Swapping side chains on a minibinder for a Lichenibacterium protein

The target is an ATP-binding cassette domain-containing protein from Lichenibacterium.

Target sequence: MPGSRLIHLIDAAKSFPRVGASPHVVLLPGTISLPTDGRLGVLAGRKAGKTTLLQLLAGTVKPDGGAVTGADPMSPAVNAAPLMHPGLSAVENLRFLARAYGFDADGLLTAAVSLAGSDMLLDRPLKGQDGAKRRNFEAATTFVIPFGCYLVDEVSQIDPEVMARCFALAAHRRAGVIFSTSQPRFVVQHAEAAVTLRDGVLKLFAEPRDAVEDHDTGRHG

Starting binder: MRRRKLSKKEKYEVVLEYIIKIFPLAGLDSEPDKEIVRQAEELLNSEEIPDEAFKELMDKVIEVFEKMEDKTPYLIIKYLLVNILR

Computed backbone of the complex, before any changes:
């Protein structure tokens, strides 16, 4: 049942200093709970702080005040926080990840390659390979590791067929997905519920089209 | 694919092995950097890894990675510490 598992932002705040200007505010103090067991779209403009929000949810960035808490193991944020070191090969990275998560390394690699549909060179460092292939492979690798909820920053950066396979795998496992985008159509197409982020304020909508309307109002106002 | 649960000691070992692997790849080869690697190797080869010794070493590692222009190792190690260890 969507909405039965949650991540809580409790007076969570985040901002970044700017030289000669007011801080760039990503999140004003506020309390909100987000579902982690369904498909949640985060709809926000380019500079609203989507990436930082996902990093806060993943736990790789600490809030300046308040807390972010939840029971589900959250994935690293695809496209926002690396799971893999670019100086290592796909094989080396997956051998390490298999040990970290208690899986057979060959099994993990086979599943990741299958999900990505990639012809990337598995025994060469990632940094020397095509960026799109690396992003697809890292997305696939993240999704083959069983998390309670998967975080995807800028969902449009992953090939649609790869992302469809990833979302299907998550749904099969009854795991949630929280993805970010600046494009309302991705929210309408893929989200079961949605959040807008604007001027440090998160607003949760049970109906994705209401989030699109809220987002459009802010853009036109 | 079958998942085996790791003990706390095994989780520490994964993190220590990562540090030993990444420091040379990141060009961290000063004498203080090499001392961190030696300490990680020493803990990895110990029968017990005391929580306090592990935390003390991680504080040093995080400080090194946080100062790098390339934040990749910092973000990876932070994720490992938060999400694999608890």
């Amino acid at each position: 049942m969507p909405g039965s598992r949650l991540i809580h932002l409790i007076d969570a705040a985040k901002s970044f200093p700017r030289v000669g200007a007011s801080p760039h505010v990503v999140l004003l103090p506020g309390t909100i709970s987000l579902p982690t067991d369904g498909r949640l779209g985060v709809l926000a403009g380019r500079k609203a702080g989507k990436t930082t929000l996902l990093q806060l949810l993943a736990g790789t960035v600490k809030p300046d005040g308040g807390a972010v808490t939840g029971a589900d193991p959250m994935s690293p944020a695809v496209n926002a926080a690396p799971l893999m070191h670019p100086g290592l090969s796909a094989v080396e990275n997956l051998r390490f990840l298999a040990r970290a998560y208690g899986f057979d390394a060959d099994g993990l690699l086979t599943a990741a390659v299958s999900l990505a549909g990639s012809d990337m060179l598995l025994d060469r460092p990632l940094k020397g390979q095509d960026g799109a292939k690396r992003r697809n492979f890292e997305a696939a690798t993240t999704f083959v590791i069983p998390f309670g909820c998967y975080l995807v920053d800028e969902v449009s950066q992953i090939d649609p067929e790869v992302m469809a396979r990833c979302f299907a795998l998550a749904a099969h496992r009854r795991a949630g997905v929280i993805f970010s985008t600046s494009q309302p159509r991705f929210v309408v197409q893929h989200a079961e519920a949605a959040v807008t982020l604007r001027d440090g304020v998160l607003k949760l909508f049970a109906e994705p089209r209401d989030a699109v309307e809220d987002h459009d109002t802010g853009r036109h106002g | 694919m079958r998942r085996r649960k790791l003990s706390k000691k095994e989780k520490y070992e994964v993190v220590l092995e990562y540090i030993i692997k990444i420091f040379p790849l990141a060009g961290l080869d000063s004498e203080p950097d090499k001392e961190i690697v030696r300490q990680a190797e020493e803990l990895l080869n110990s029968e017990e890894i005391p929580d306090e010794a592990f935390k003390e070493l991680m504080d040093k590692v995080i400080e090194v990675f946080e100062k790098m222009e390339d934040k990749t190792p910092y973000l990876i190690i932070k994720y490992l510490l938060v999400n694999i260890l608890r």

All structures and binding outcomes here are computed predictions, and none has been checked by experiment.

1. What follows from changing binder lysine 21 to phenylalanine? In the starting design, our first incumbent, this helix 1 lysine rests against target Leu88 and forms a salt bridge with target Glu92. Result: The modelled interface deteriorates sharply, and the swap is dropped. The variant finds no reliable binding position, so its contacts cannot be read. Losing the charge pair may matter, or a rigid ring may fit poorly where a flexible chain lay.

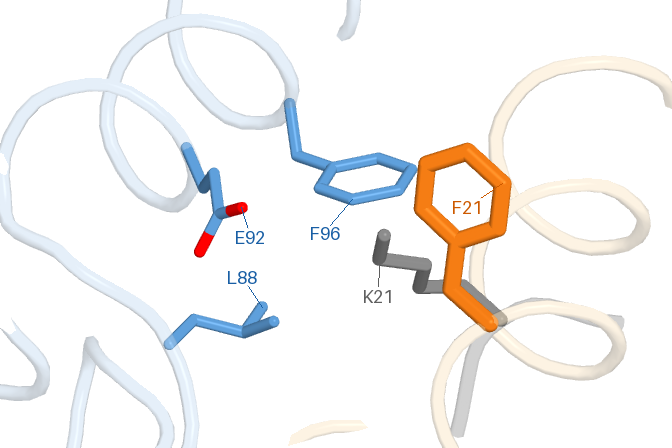
Binder lysine 21 to phenylalanine beside target Leu88, Glu92 and Phe96, with the old side chain gray, the new one orange and target residues blue. Here and below, any dashes link polar atoms that lie close in one sampled model; the discussion ignores those that don't recur across predictions.

2. How does the binder respond to leucine 25 to isoleucine? Further along helix 1, this leucine also touches target Leu88. Result: The swap is predicted to be harmless but brings no clear gain, so the incumbent stays. Isoleucine keeps the contact and also reaches target Gly87. The site seems to accept either shape of this nonpolar side chain.

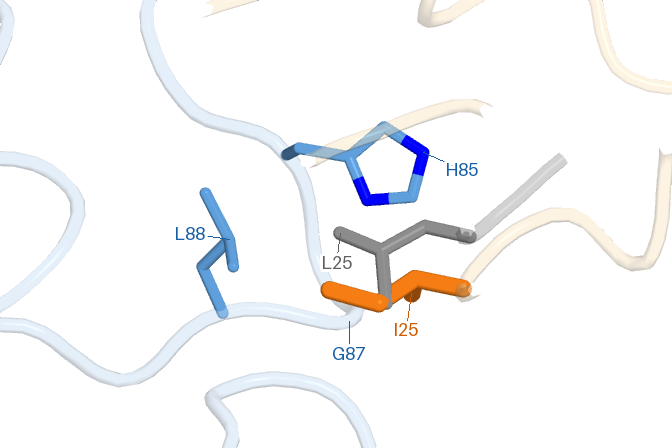
Binder leucine 25 to isoleucine, with target His85, Gly87 and Leu88.

3. What about leucine 6 to phenylalanine, in the binder's opening loop? The leucine only grazes the target from Arg99 to Gly102. Result: The modelled interaction gets weaker, and leucine stays. The ring settles against target Arg99 and Gly102, but binder Tyr79 loses its hydrogen bond to the backbone of target Met74. The extra bulk may nudge the binder out of position.

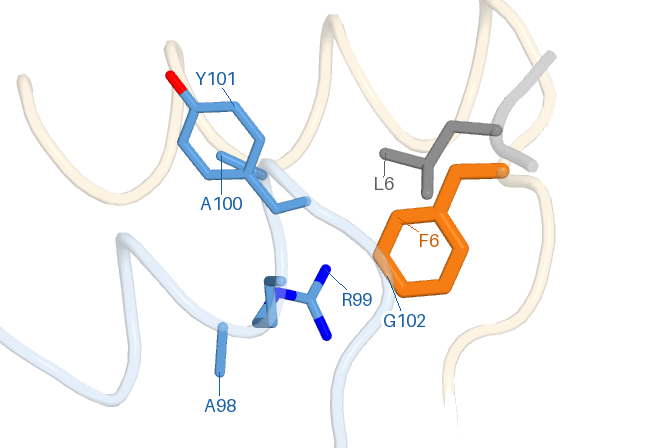
Binder leucine 6 to phenylalanine, with the target stretch from Ala98 to Gly102.

4. What does isoleucine 76 to alanine do in binder helix 4? The isoleucine lies against Pro82, Met84 and His85 in a target loop. Result: The modelled interface improves, and this variant becomes the incumbent. Alanine touches target Leu83 instead. Binder Thr72 and Leu75 leave target Pro82, and Leu75 meets target Ala81. A smaller side chain probably lets the helix and loop settle together more comfortably.

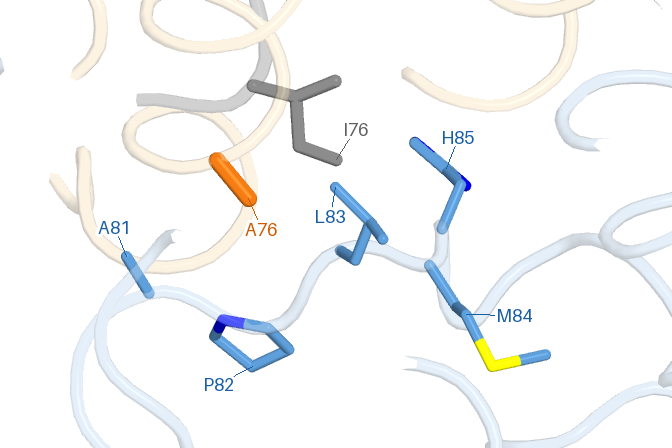
Binder isoleucine 76 to alanine, with the target loop from Ala81 to His85.

5. How does binder tyrosine 18 to leucine fare? This helix 1 tyrosine leans on target Phe96. Result: The swap is predicted to be harmful and is discarded. Leucine still touches Phe96, so no lost partner explains the decline. A broad aromatic face may simply cover the target's ring better than a branched aliphatic group does.

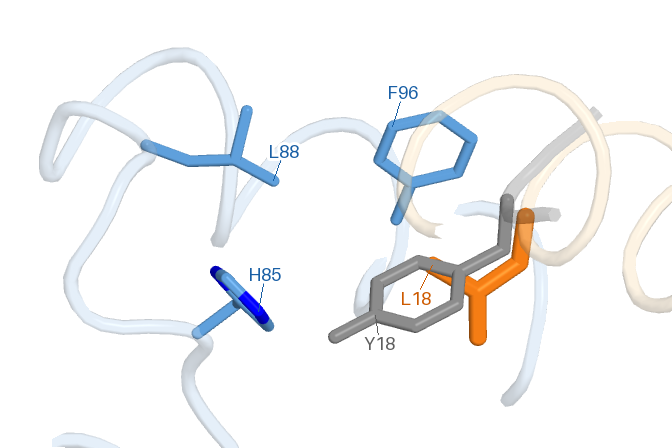
Binder tyrosine 18 to leucine, with target His85, Leu88 and Phe96.

6. What is the effect of tyrosine 79 to histidine in binder helix 4? The tyrosine sits among target Thr60, Ser75, Pro76 and Phe147 and hydrogen bonds to the backbone of target Met74. Result: The modelled interaction weakens, so the incumbent stands. Histidine keeps those neighbours but loses the hydrogen bond. Its shorter side chain probably cannot reach as far as the tyrosine hydroxyl.

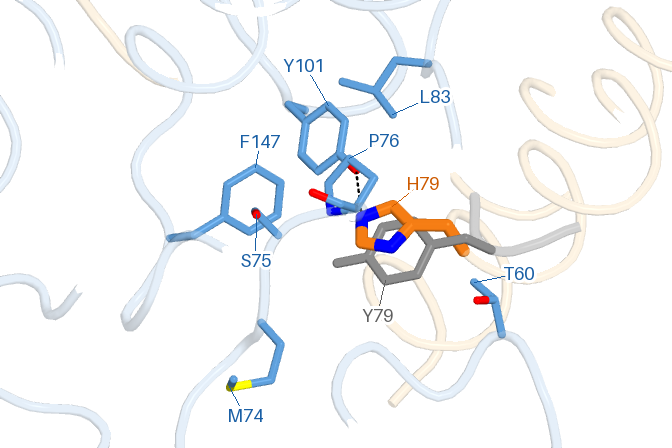
Binder tyrosine 79 to histidine, with target residues including Thr60, Met74, Ser75, Pro76 and Phe147.

7. What comes of changing binder alanine 76 to glutamate? The incumbent's alanine touches target Leu83. Result: The swap is predicted to be severely damaging, and alanine remains. Glutamate moves over to target His85, touching it and hydrogen bonding to its backbone. That bond probably cannot repay the cost of fitting a larger, charged group into a close, mostly nonpolar spot.

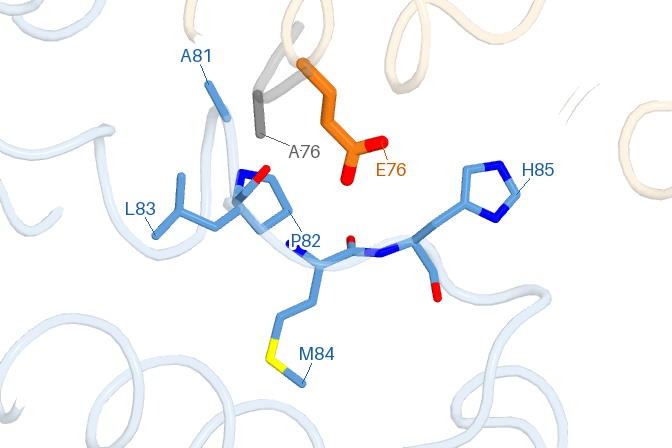
Binder alanine 76 to glutamate, with the target loop from Ala81 to His85.

8. How does the binder's opening loop take leucine 6 to tyrosine? In the incumbent, the leucine rests on target Ala100. Result: The modelled interface deteriorates greatly, and the variant is set aside. Like phenylalanine, tyrosine lies against target Arg99 and Gly102, while binder Tyr79 gains a hydrogen bond to target Tyr101. An aromatic ring here seems to disturb the wider fit, though the contacts do not show why tyrosine costs more.

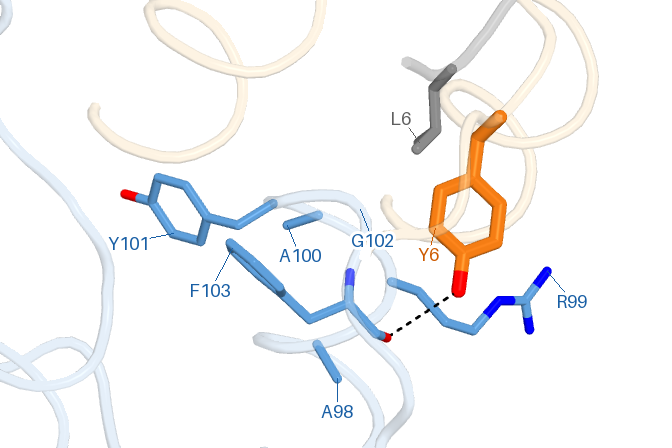
Binder leucine 6 to tyrosine, with the target stretch from Ala98 to Phe103.

9. What happens with proline 73 to alanine in binder helix 4? The proline has no consistent contact with the target. Result: The swap is predicted to be advantageous and joins Ala76 in a new incumbent. Alanine has no lasting contact either, so the explanation is probably indirect. It restores a backbone NH and favors helices, which may help position the neighbouring binder residues that do meet the target.

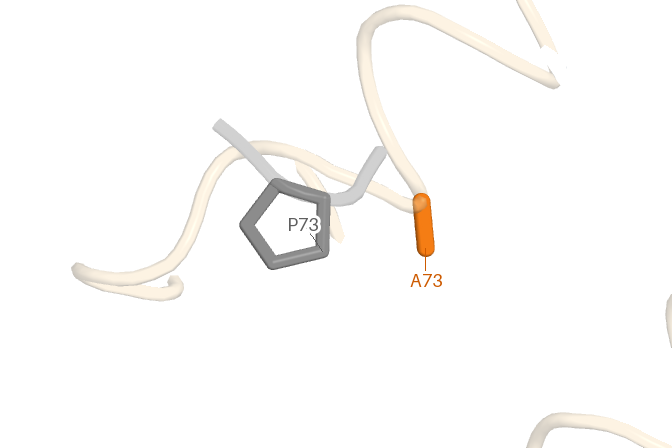
Binder proline 73 to alanine, with the old binder laid onto the new pose and no target residue near enough to draw.

10. Where does binder tyrosine 79 to asparagine lead? The tyrosine now touches target Ala58, Ser75, Pro76 and Leu83, and bonds to the backbone of target Met74. Result: The modelled interaction gets much weaker, and tyrosine is kept. Asparagine retains only Pro76 and bonds to the backbone of target Ala81 and Pro82 instead. Nearby contacts rearrange, with binder Leu80 leaving target Leu83 and binder Asn83 losing its backbone partner, target Ala58. Histidine gave up the Met74 bond, but asparagine also gives up the ring, which may explain the larger loss.

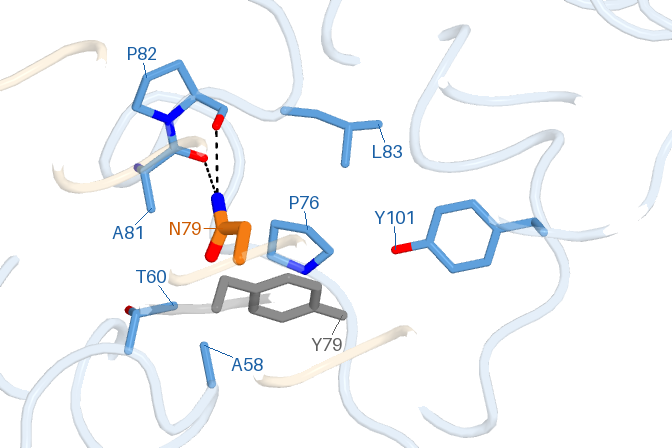
Binder tyrosine 79 to asparagine, with target residues including Ala58, Pro76, Ala81, Pro82 and Leu83.

11. What does valine 14 to isoleucine bring to binder helix 1? The valine nestles against Phe96, Arg99 and Ala100 on a target helix. Result: This swap is predicted to be harmful and is not kept. Isoleucine has the same partners, leaving no obvious cause. Valine may already fill the space, so that even one more carbon crowds it.

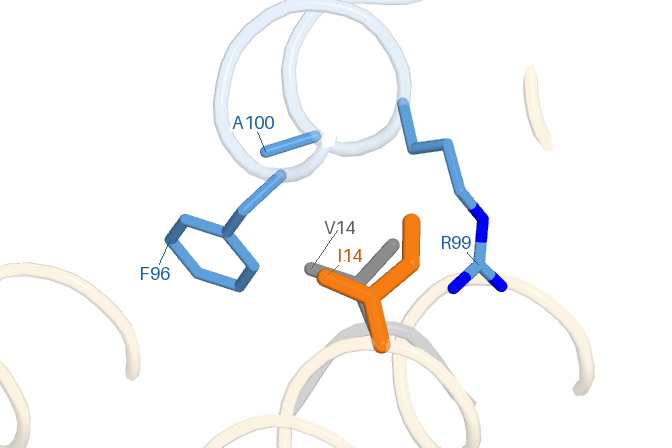
Binder valine 14 to isoleucine, with target Phe96, Arg99 and Ala100.

12. How does binder leucine 25 to asparagine compare with the incumbent? The leucine's partner is target Leu88. Result: The modelled interface deteriorates, so leucine stays. Asparagine still touches Leu88, but a polar amide is a poor match for a hydrocarbon surface. Since isoleucine was tolerated, nonpolar character seems to matter more here than exact shape.

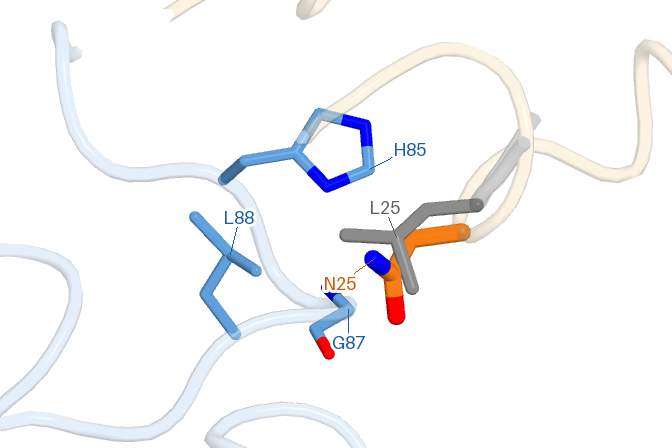
Binder leucine 25 to asparagine, with target His85, Gly87 and Leu88.

13. What about arginine 3 to leucine in the binder's opening loop? The arginine hydrogen bonds to the backbone of target Tyr101 and lies against target Phe103. Result: The swap is predicted to be damaging, and the incumbent holds. Leucine touches target Gly102, Phe103 and Asp104, and its backbone bonds to that of Gly102. The Tyr101 bond is gone, however, which suggests that a hydrogen-bonding side chain is worth more here than extra packing.

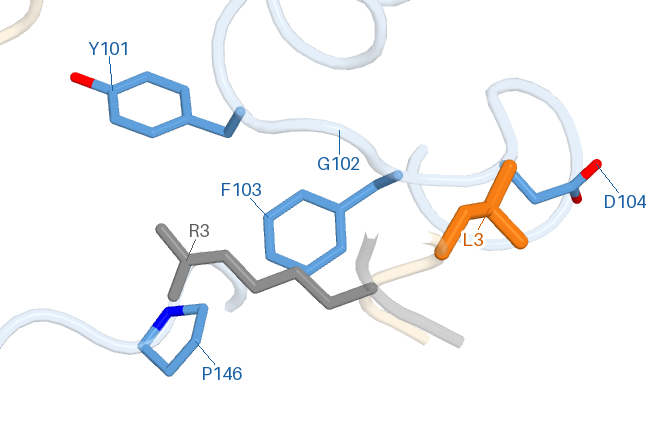
Binder arginine 3 to leucine, with the target stretch from Tyr101 to Asp104.

14. What changes with glutamate 10 to phenylalanine in binder helix 1? The glutamate only brushes target Arg99. Result: The modelled interaction gets weaker, and the swap is dropped. The ring lies against Arg99, while binder Leu6 shifts from target Ala100 to Gly102. That displacement, or the loss of a negative charge near the arginine, may outweigh the new contact.

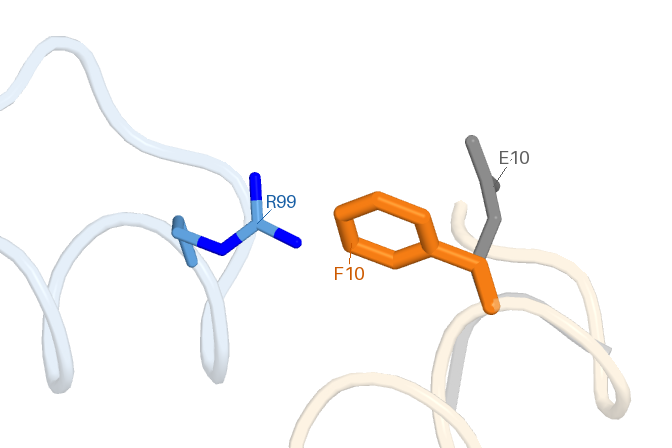
Binder glutamate 10 to phenylalanine, with target Arg99.

15. How does binder alanine 76 to tryptophan turn out? In the present incumbent, the alanine makes only light contact with target Leu83. Result: The modelled interface deteriorates, and alanine is retained. Tryptophan reaches target Leu83, Phe96 and Leu97, but binder Tyr79 and Leu80 both lose Leu83, and Tyr79 also loses target Ala58. The large ring apparently makes its contacts at its neighbours' expense.

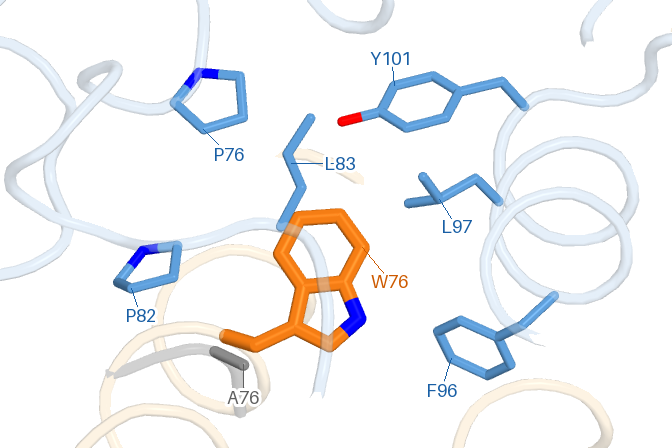
Binder alanine 76 to tryptophan, with target residues including Leu83, Phe96 and Leu97.

16. What is the effect of arginine 4 to leucine in the binder's opening loop? The arginine shares a backbone-to-backbone hydrogen bond with target Gly102, and its positive charge sits near that of target Arg99. Result: The swap is predicted to be harmful, so arginine stays. Leucine removes the like-charge pairing, keeps the backbone bond and touches Gly102, while binder Lys78 meets target Thr60. These contacts do not account for the decline.

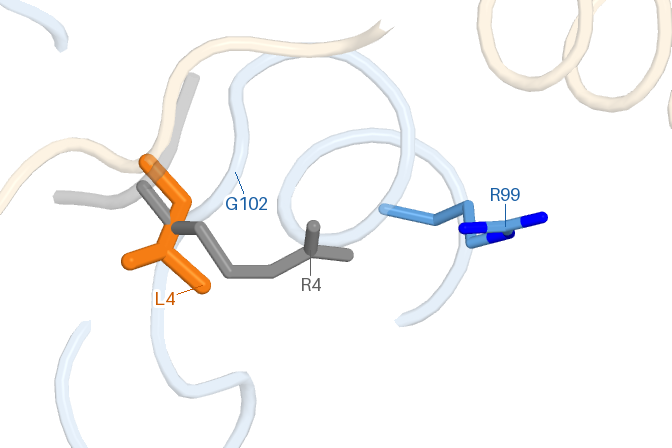
Binder arginine 4 to leucine, with target Arg99 and Gly102.

17. What follows from changing binder arginine 3 to glutamine? The arginine rests on target Phe103 and bonds to the backbone of target Tyr101. Result: The modelled interaction gets stronger, and this variant becomes the incumbent. Glutamine preserves both contacts, and binder Arg4 now nestles against target Gly102. A shorter, neutral side chain may let the loop sit closer while still supplying the bond that leucine could not.

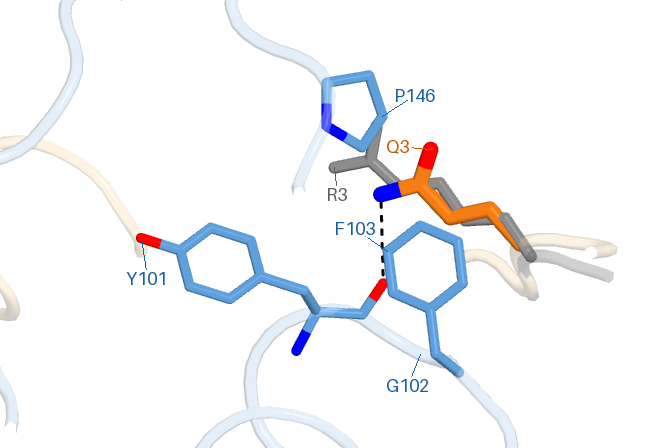
Binder arginine 3 to glutamine, with target Tyr101, Gly102, Phe103 and Pro146.

The best design overall carries isoleucine 76 to alanine, proline 73 to alanine and arginine 3 to glutamine. Its modelled interface is confidently placed and greatly improved over the start.

Final binder: MRQRKLSKKEKYEVVLEYIIKIFPLAGLDSEPDKEIVRQAEELLNSEEIPDEAFKELMDKVIEVFEKMEDKTAYLAIKYLLVNILR

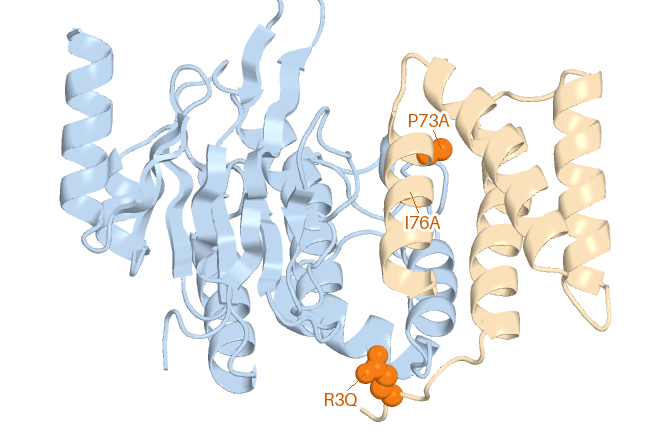
The final complex, with the target pale blue, the binder pale orange and the side chains that differ from the start as orange spheres.

What does this target want from a binder? In binder helix 4, the predictions favor tyrosine at 79, long enough to reach the backbone of target Met74 while its ring packs near target Pro76 and Leu83. They favor a small side chain at 76, and alanine over proline at 73. Binder Leu80, Asn83 and Ile84 also meet the target, although no variant tests them.

Along binder helix 1, the predictions favor valine at 14 and tyrosine at 18 against target Phe96, and leucine or isoleucine at 25 against target Leu88. Lysine is strongly preferred to phenylalanine at 21, even though the final model lacks its salt bridge to target Glu92. Binder Glu13 and Glu17 pair with target Arg99, and glutamate is preferred to phenylalanine at nearby position 10.

In the binder's opening loop, the predictions favor a hydrogen bond donor at 3 for the backbone of target Tyr101, with glutamine the best tried, along with arginine at 4 and leucine at 6. They argue against aromatic rings at binder positions 6, 10 and 21, bulk or negative charge at 76, a polar amide at 25 and shorter side chains at 79. Throughout, the models favor side chains that fit alongside their neighbours over those that merely touch more of the target.